Reading the Interface Between a Minibinder and NrdH-Redoxin

How can a small helical protein complement a surface where aromatic rings and prolines lie among charged side chains and exposed loop backbone? That is the chemical problem posed by this site on NrdH-redoxin from Actinomycetota, and the binder facing it is an 88-residue minibinder. All structures here are computer models, and every effect on binding is predicted from them rather than measured.

Target sequence: MRPWLCPAVTAHEPSSPGSPGSPAPAAPVPTPDVTVYWRPGCPFCTSLFRQLERAEVEHTRVNIWEDPEAAAVVRSIARGNETVPTVVVGGPGGVGLVNPNVAEILAAAGHR

Starting binder sequence: GPSSKERAERYIRITLKVRDKYLKGKISYRKAKIMIFNALAPMSQDAQVEIIRALLEDDKIKSYDELGEEAMEESEEYEEELLELWEQ

The predicted pose of the binder on its target:
């Protein structure tokens, strides 16, 4: 009399019944802090945003034309230039990447 | 794998395509200037100004901020055309 009997634990939503050793977990893995420094009109920035959205990579977008401190962060990474897009992975003092693609961002994230 | 040099060469190719459209009379000077300015976003601010001056032969262009204000006024209608060139 128990094959379909729900446990006292939640019955309204099945626990993830995917295979053990799931081949492609879709569960959101906490990504490290990904901050994208951008400016209006930059096609590289917009293309990167679309790629990050398609890859489901959470990120913060910071418009350096509206944020002098963010512009200074970019200058510290890009040899004194306000080059966009510039990405920081891992929060303040993290890995800085100038004009990266998503693969380079994910590689930086994979180092913890 | 693909290098940052290959990515940089893409923006150069696109700026030359935009200049060619302008020289052939297919787009206005103002549209060409804004599109080239936006295509050069990965470059230093001084380099963007100097390249635009050279490509369009316009020494009246004085500063990055002047170009940026102009680009903000023209907004998004040029962006999709430029993105299509980026996605090649």
């Amino acid at each position: 009399m128990r094959p379909w009997l729900c446990p006292a634990v939640t019955a309204h939503e099945p626990s993830s019944p995917g295979s053990p050793g799931s081949p492609a977990p879709a569960a959101p893995v906490p990504t490290p802090d990904v901050t994208v420094y951008w400016r209006p009109g930059c096609p590289f920035c917009t293309s990167l945003f679309r790629q990050l959205e398609r890859a489901e990579v959470e990120h913060t977008r910071v418009n350096i034309w509206e944020d002098p401190e963010a512009a200074a962060v970019v200058r510290s990474i890009a040899r004194g230039n306000e080059t966009v897009p510039t990405v920081v992975v891992g929060g303040p003092g993290g890995v800085g990447l100038v004009n990266p693609n998503v693969a380079e961002i994910l590689a930086a994230a994979g180092h913890r | 794998g693909p290098s940052s040099k290959e990515r940089a060469e893409r923006y150069i190719r696109i700026t030359l395509k935009v200049r060619d459209k302008y020289l052939k009379g297919k787009i206005s000077y103002r549209k060409a200037k804004i599109m080239i300015f936006n295509a050069l976003a990965p470059m230093s601010q001084d380099a963007q100004v100097e390249i635009i001056r050279a490509l369009l032969e316009d020494d009246k262009i004085k500063s990055y901020d002047e170009l940026g204000e102009e680009a903000m006024e023209e907004s998004e209608e040029y962006e999709e055309e430029l993105l299509e060139l980026w996605e090649q």

At the start, binder helix 1 meets target Phe44, Asn99 and Glu104, while helix 2 meets target Arg39, Gly41 and Trp65. The following binder loop and helix 3 reach target Cys42, Phe44, Asn81 and Glu82. Helix 4 rests on target Trp65, and helix 5 runs along the target helix from Pro43 to Arg50. Each design makes one swap in the template, meaning the best binder so far, beginning with the starting sequence.

Problem: Briefly, what does E79S do to binding?

Solution: It has no clear predicted effect. In helix 5, binder Glu79 hydrogen-bonds to target Thr46, whereas the shorter serine rests against target Gly41. The new contact may offset the lost bond, or the bond may be worth little. The template stays.

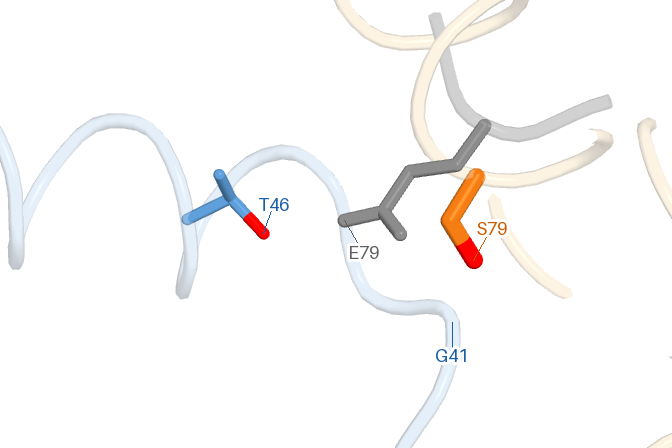
E79S beside target Gly41 and Thr46, with the old side chain gray, the new one orange and target residues blue. The close-ups each come from a single predicted structure, whose polar contacts are dashed; the discussion ignores those that don't recur across predictions.

Problem: Does W86M impair binding to the target?

Solution: No, it greatly improves predicted binding. Methionine in helix 5 covers target Pro43 and Phe44, as tryptophan does. Elsewhere, binder Ile14 reaches target Phe44, the binder Ala41 backbone hydrogen-bonds to the target Val84 backbone, and the binder Gln45 backbone bonds to target Asn81, although binder Tyr64 loses its bond to target Trp65. A slimmer, flexible side chain plausibly lets the whole binder settle more snugly. W86M joins the template.

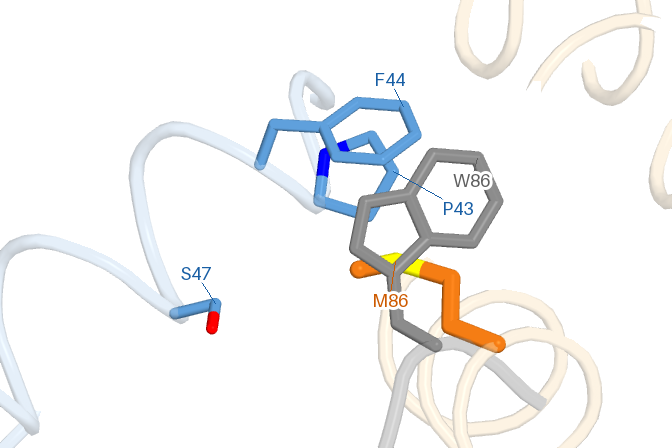
W86M with target Pro43, Phe44 and Ser47.

Problem: How does the E76L design compare with the template?

Solution: It is predicted to match the template. Neither glutamate nor leucine at this helix 5 position holds a lasting contact with the target, so the added hydrophobic surface apparently finds no partner. The backbone bond from binder Gln45 to target Asn81 disappears at no evident cost. The swap is not kept.

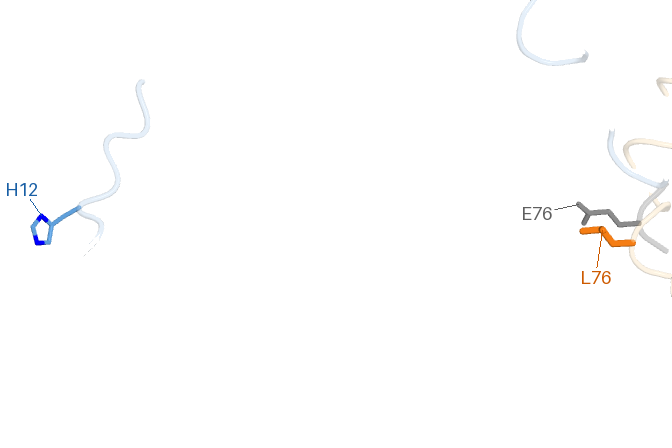
E76L with target His12.

Problem: In brief, how does A39G affect binding?

Solution: It impairs predicted binding. Binder Ala39 in helix 2 only grazes target Phe44, and glycine only grazes target Pro43 and Phe44, so the contacts do not explain the loss. Glycine's flexibility may destabilize the helix. The template keeps alanine.

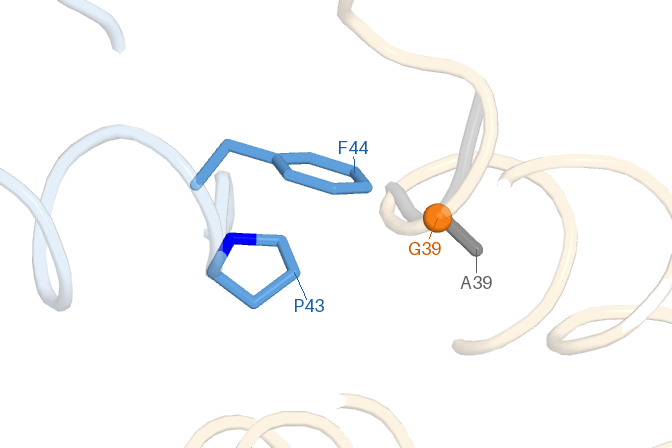
A39G with target Pro43 and Phe44.

Problem: Does E79D weaken binding?

Solution: No, predicted binding is left intact. Binder Glu79 lies against target Thr46 and hydrogen-bonds to it, while the shorter aspartate hardly reaches target Gly41 or Thr46. Binder Tyr64 regains its bond to target Trp65, and binder Gln45 loses its backbone bond to target Asn81. Together with E79S, this suggests that the Thr46 bond is dispensable. The template is unchanged.

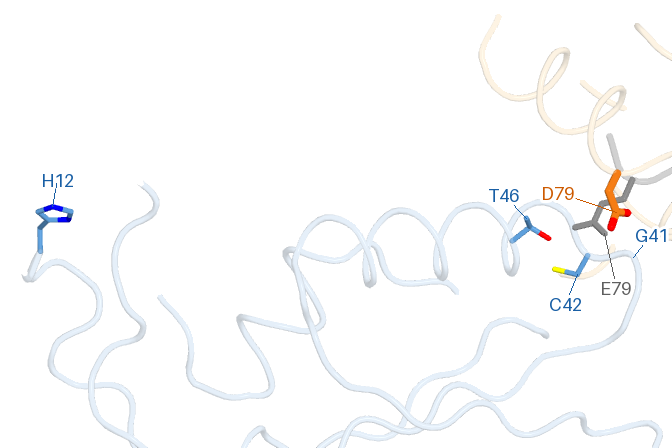
E79D with target His12, Gly41, Cys42 and Thr46.

Problem: How does A41E fare against the template?

Solution: It is predicted to underperform by a wide margin. Binder Ala41, in the loop after helix 2, sits on target Cys42 and pairs backbone to backbone with target Val84. Glutamate touches target Cys42, Phe44 and Val84, bonds to the Val84 backbone and forms a salt bridge with target Arg39.

However, the backbone pairing is gone, binder Phe37 loses its hold on target Arg39, and binder Ile14 leaves target Phe44. The larger side chain probably wedges its neighbors away, and partly burying a charge may add to the cost. Alanine stays.

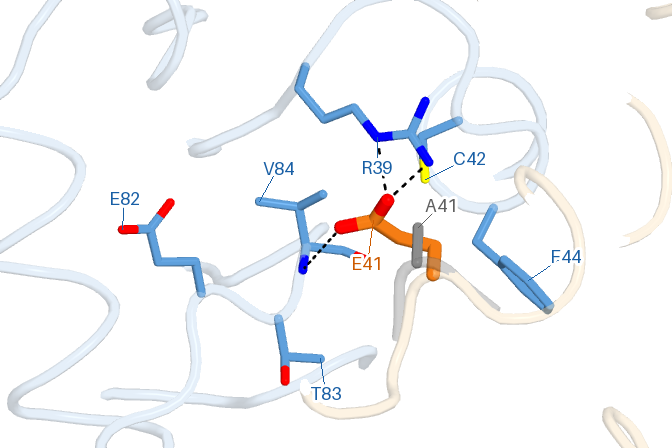
A41E with target Arg39, Cys42, Phe44, Glu82, Thr83 and Val84.

Problem: Briefly, what does P42G mean for binding?

Solution: Predicted binding is impaired. In the same loop, binder Pro42 nestles against target Phe44 and Asn99, whereas glycine merely brushes target Thr83 and Val84. The backbone bonds from binder Ala41 and Gln45 to target Val84 and Asn81 vanish, though binder Tyr64 bonds to target Trp65 again. Proline likely supplies both a packing surface and the rigidity that aligns the loop, and it stays.

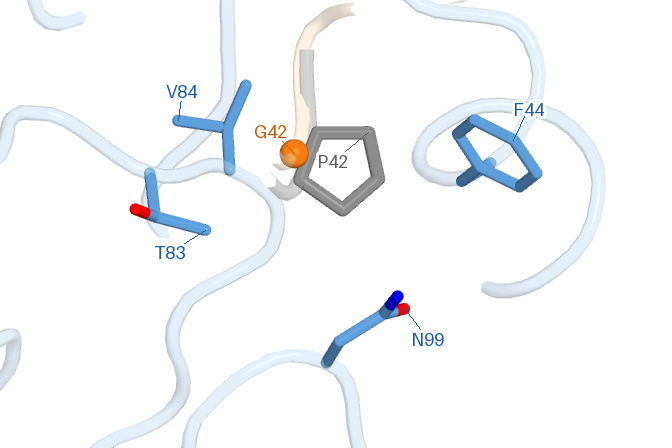
P42G with target Phe44, Thr83, Val84 and Asn99.

Problem: Does A41L impair binding?

Solution: Yes, predicted binding is severely impaired. Leucine contacts target Arg39, Cys42 and Val84 but lacks alanine's backbone pairing with Val84. Binder Phe37 comes away from target Arg39 and Trp65, and new packing by binder Gln45, Glu76 and Glu79 does not compensate. Since a charged and a hydrophobic replacement both fare badly, size is the likely problem. The swap is dropped.

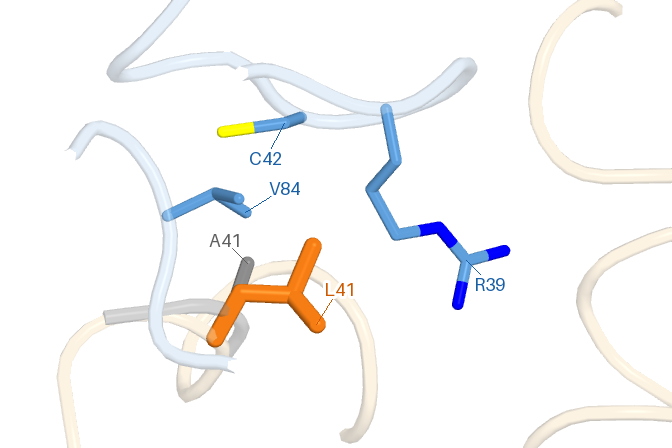
A41L with target Arg39, Cys42 and Val84.

Problem: How does the L83Q design rank against the template?

Solution: It is predicted to fall far below it. Binder Leu83 in helix 5 presses against target Pro43 and Thr46. Glutamine still touches that proline and hydrogen-bonds to its backbone, but gives up the threonine, while binder Gln45 loses its backbone bond to target Asn81. This patch seems to prefer hydrocarbon, perhaps because the new bond cannot repay the cost of stripping water from an amide. Leucine stays.

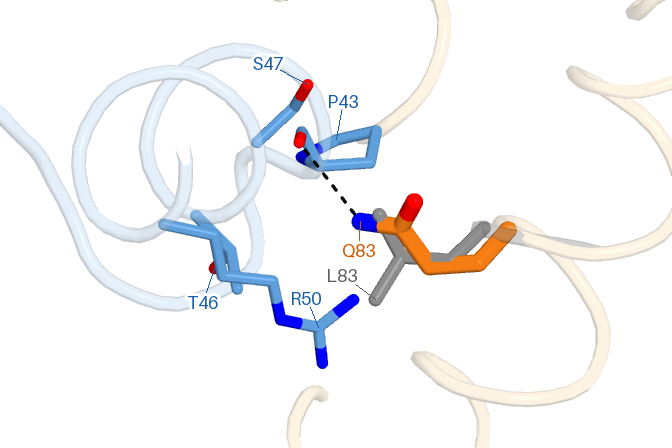
L83Q with target Pro43, Thr46, Ser47 and Arg50.

Problem: In short, what does M72K do to binding?

Solution: It improves predicted binding. Methionine and lysine in helix 4 both lie against target Trp65. Binder Gln45 shifts its packing from target Glu82 to Asn81, and binder Phe37 loses its backbone bond to target Arg39 and its contact with Trp65. These changes do not readily explain the gain, but lysine may suit the electron-rich indole ring by offering a positive charge along with a hydrocarbon stem. M72K joins the template.

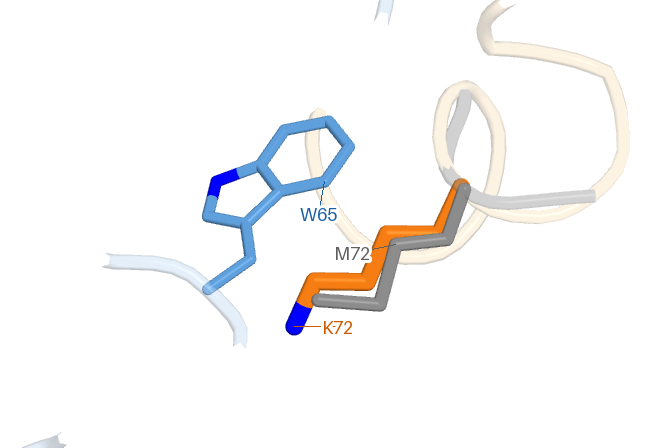
M72K with target Trp65.

Problem: Does G68K weaken binding to the target?

Solution: No, it improves predicted binding. Binder Gly68, one turn from Lys72 in helix 4, scarcely meets target Trp65. Lysine lies against that ring and forms a salt bridge with target Glu82, while binder Phe37 recovers its backbone bond to target Arg39 and its contact with Trp65. A long side chain with a positive tip appears well matched to an aromatic ring beside an acid. G68K is carried forward.

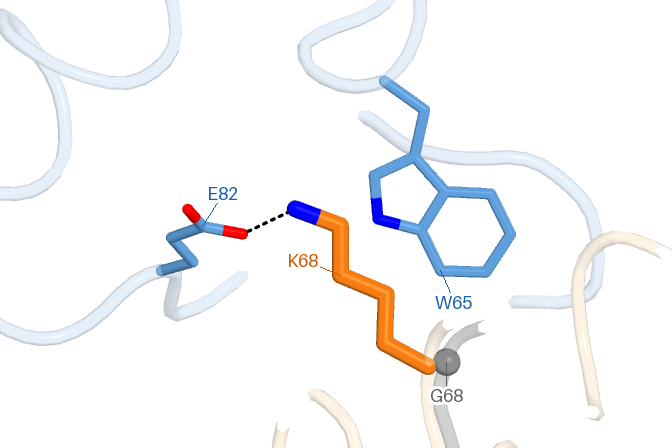
G68K with target Trp65 and Glu82.

Problem: How does F37D compare with the template?

Solution: It is predicted to underperform badly. Binder Phe37 in helix 2 rests on target Arg39 and Trp65, and its backbone hydrogen-bonds to that arginine. With aspartate, the binder cannot be placed reliably on the target, so its contacts are unknown. An acid might seem a natural partner for arginine, but the broad aromatic surface probably matters more. Phenylalanine stays.

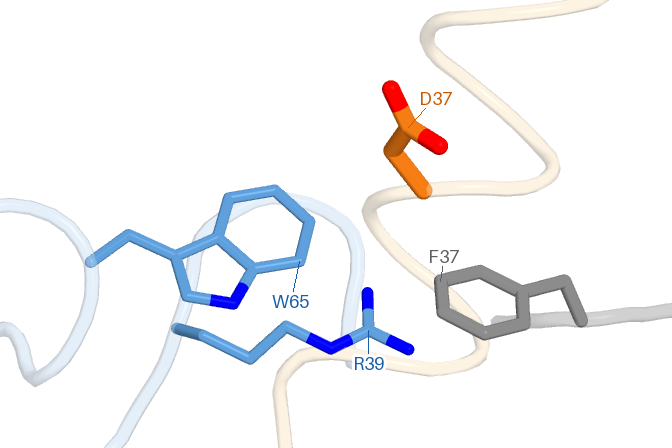
F37D, laid onto the template's pose, with target Arg39 and Trp65.

Problem: Briefly, how does Q45H affect binding?

Solution: No real effect is predicted. In helix 3, glutamine and histidine alike touch target Asn81, bond to it through their backbone, and hydrogen-bond to the backbone of target Glu82. Histidine adds packing against Glu82, while binder Phe37 loses its backbone bond to target Arg39. The two polar residues seem to do much the same job, and the template keeps glutamine.

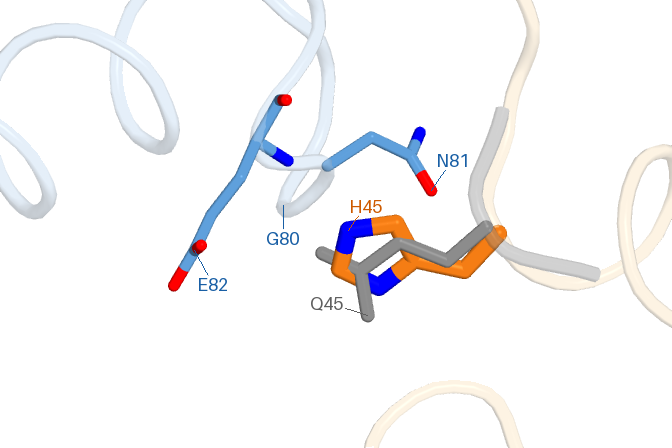
Q45H with target Gly80, Asn81 and Glu82.

Problem: Does A39Y impair binding?

Solution: No, binding is expected to remain intact. Tyrosine makes firm contact with target Phe44, which alanine only skims, and binder Ser75 reaches target Pro40. In exchange, binder Arg7, Tyr11 and Ile14 in helix 1 lose their respective links to target Glu104, Asn99 and Phe44. The gains and losses may cancel, and the swap is not kept.

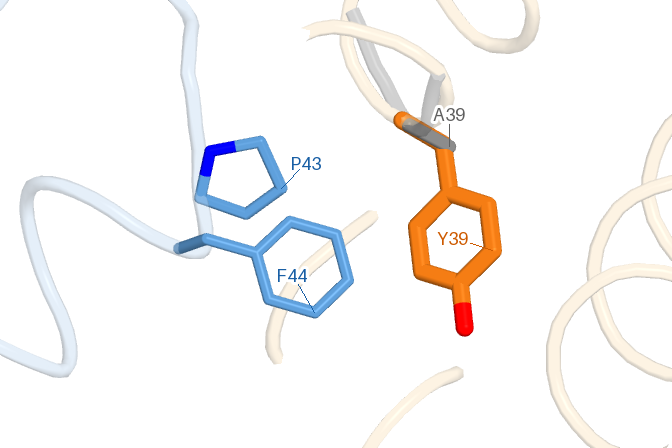
A39Y with target Pro43 and Phe44.

Problem: How does E80L fare against the template?

Solution: It is predicted to do about as well. Binder Glu80 in helix 5 forms a salt bridge with target Arg50 in the starting design, but in this template it makes only glancing contact, as does leucine. Binder Ser75 gains contact with target Pro40. The charge apparently contributes little here, and the template stands.

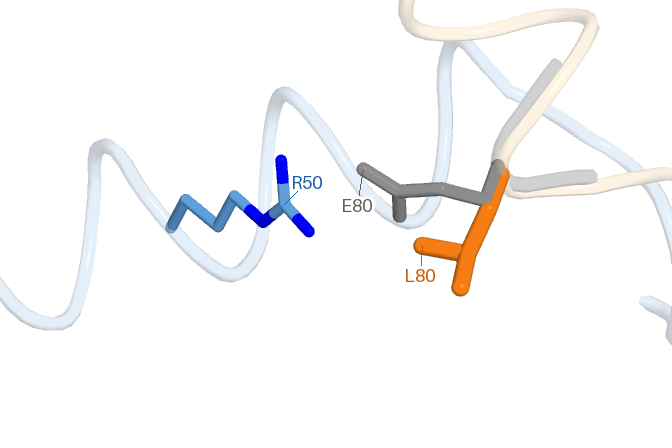
E80L with target Arg50.

Problem: Briefly, what does E76L do to binding in the present template?

Solution: Again, it has no predicted effect. Binder Glu76 now rests against target Pro40, and leucine does the same, while binder Glu79 slips off target Gly41. Either side chain seems able to supply this modest contact. Glutamate stays.

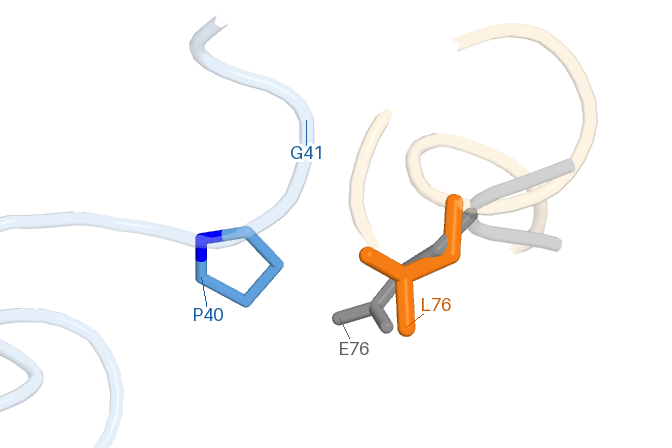
E76L with target Pro40 and Gly41.

Problem: Does A41S weaken binding?

Solution: No, predicted binding is preserved. Serine keeps alanine's contact with target Cys42 and its backbone pairing with target Val84, and adds a side-chain hydrogen bond to that same backbone. Binder Glu79 loses contact with target Gly41. Set beside glutamate and leucine, serine supports the idea that this position must stay small. The extra bond brings no clear gain, so alanine stays.

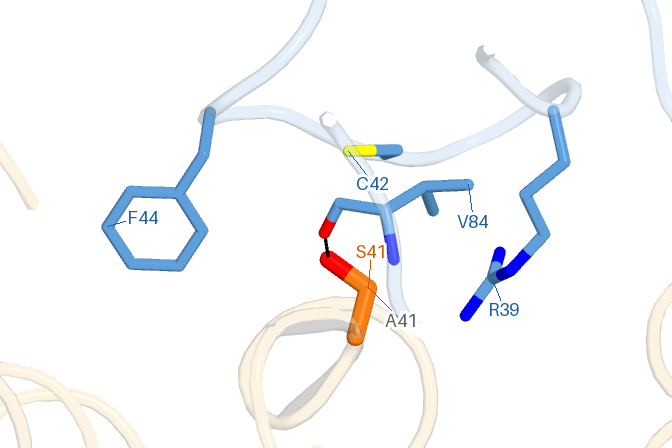
A41S with target Arg39, Cys42, Phe44 and Val84.

The best design overall is G68K+M72K+W86M. It is predicted to bind far better than the start, and its interface is modelled with confidence.

Final binder sequence: GPSSKERAERYIRITLKVRDKYLKGKISYRKAKIMIFNALAPMSQDAQVEIIRALLEDDKIKSYDELKEEAKEESEEYEEELLELMEQ

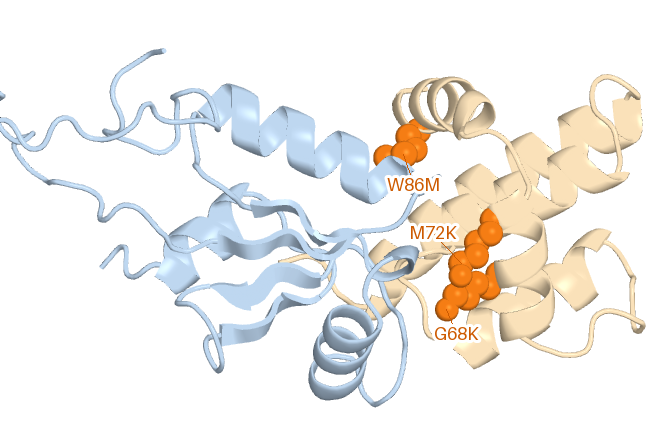
The whole final complex, with the target pale blue, the binder pale orange and side chains that differ from the start as orange spheres.

For this target, the predictions favor a compact binder loop that hydrogen-bonds along target Asn81 to Val84. That means a small alanine or serine at binder position 41 against target Cys42, proline at 42 against target Phe44 and Asn99, and a polar glutamine or histidine at 45. Around the loop, they favor binder Phe37 on target Arg39 and Trp65, and aliphatic side chains on the target helix: leucine at binder position 83, and methionine over tryptophan at 86. Lysines at binder positions 68 and 72 suit target Trp65, with the former also reaching target Glu82.

The predictions disfavor bulk at binder position 41, glycine at 39 or 42, aspartate at 37 and glutamine at 83, while positions 76, 79 and 80 tolerate the swaps tried. An added contact is not expected to help if it displaces the loop backbone or the packing around it.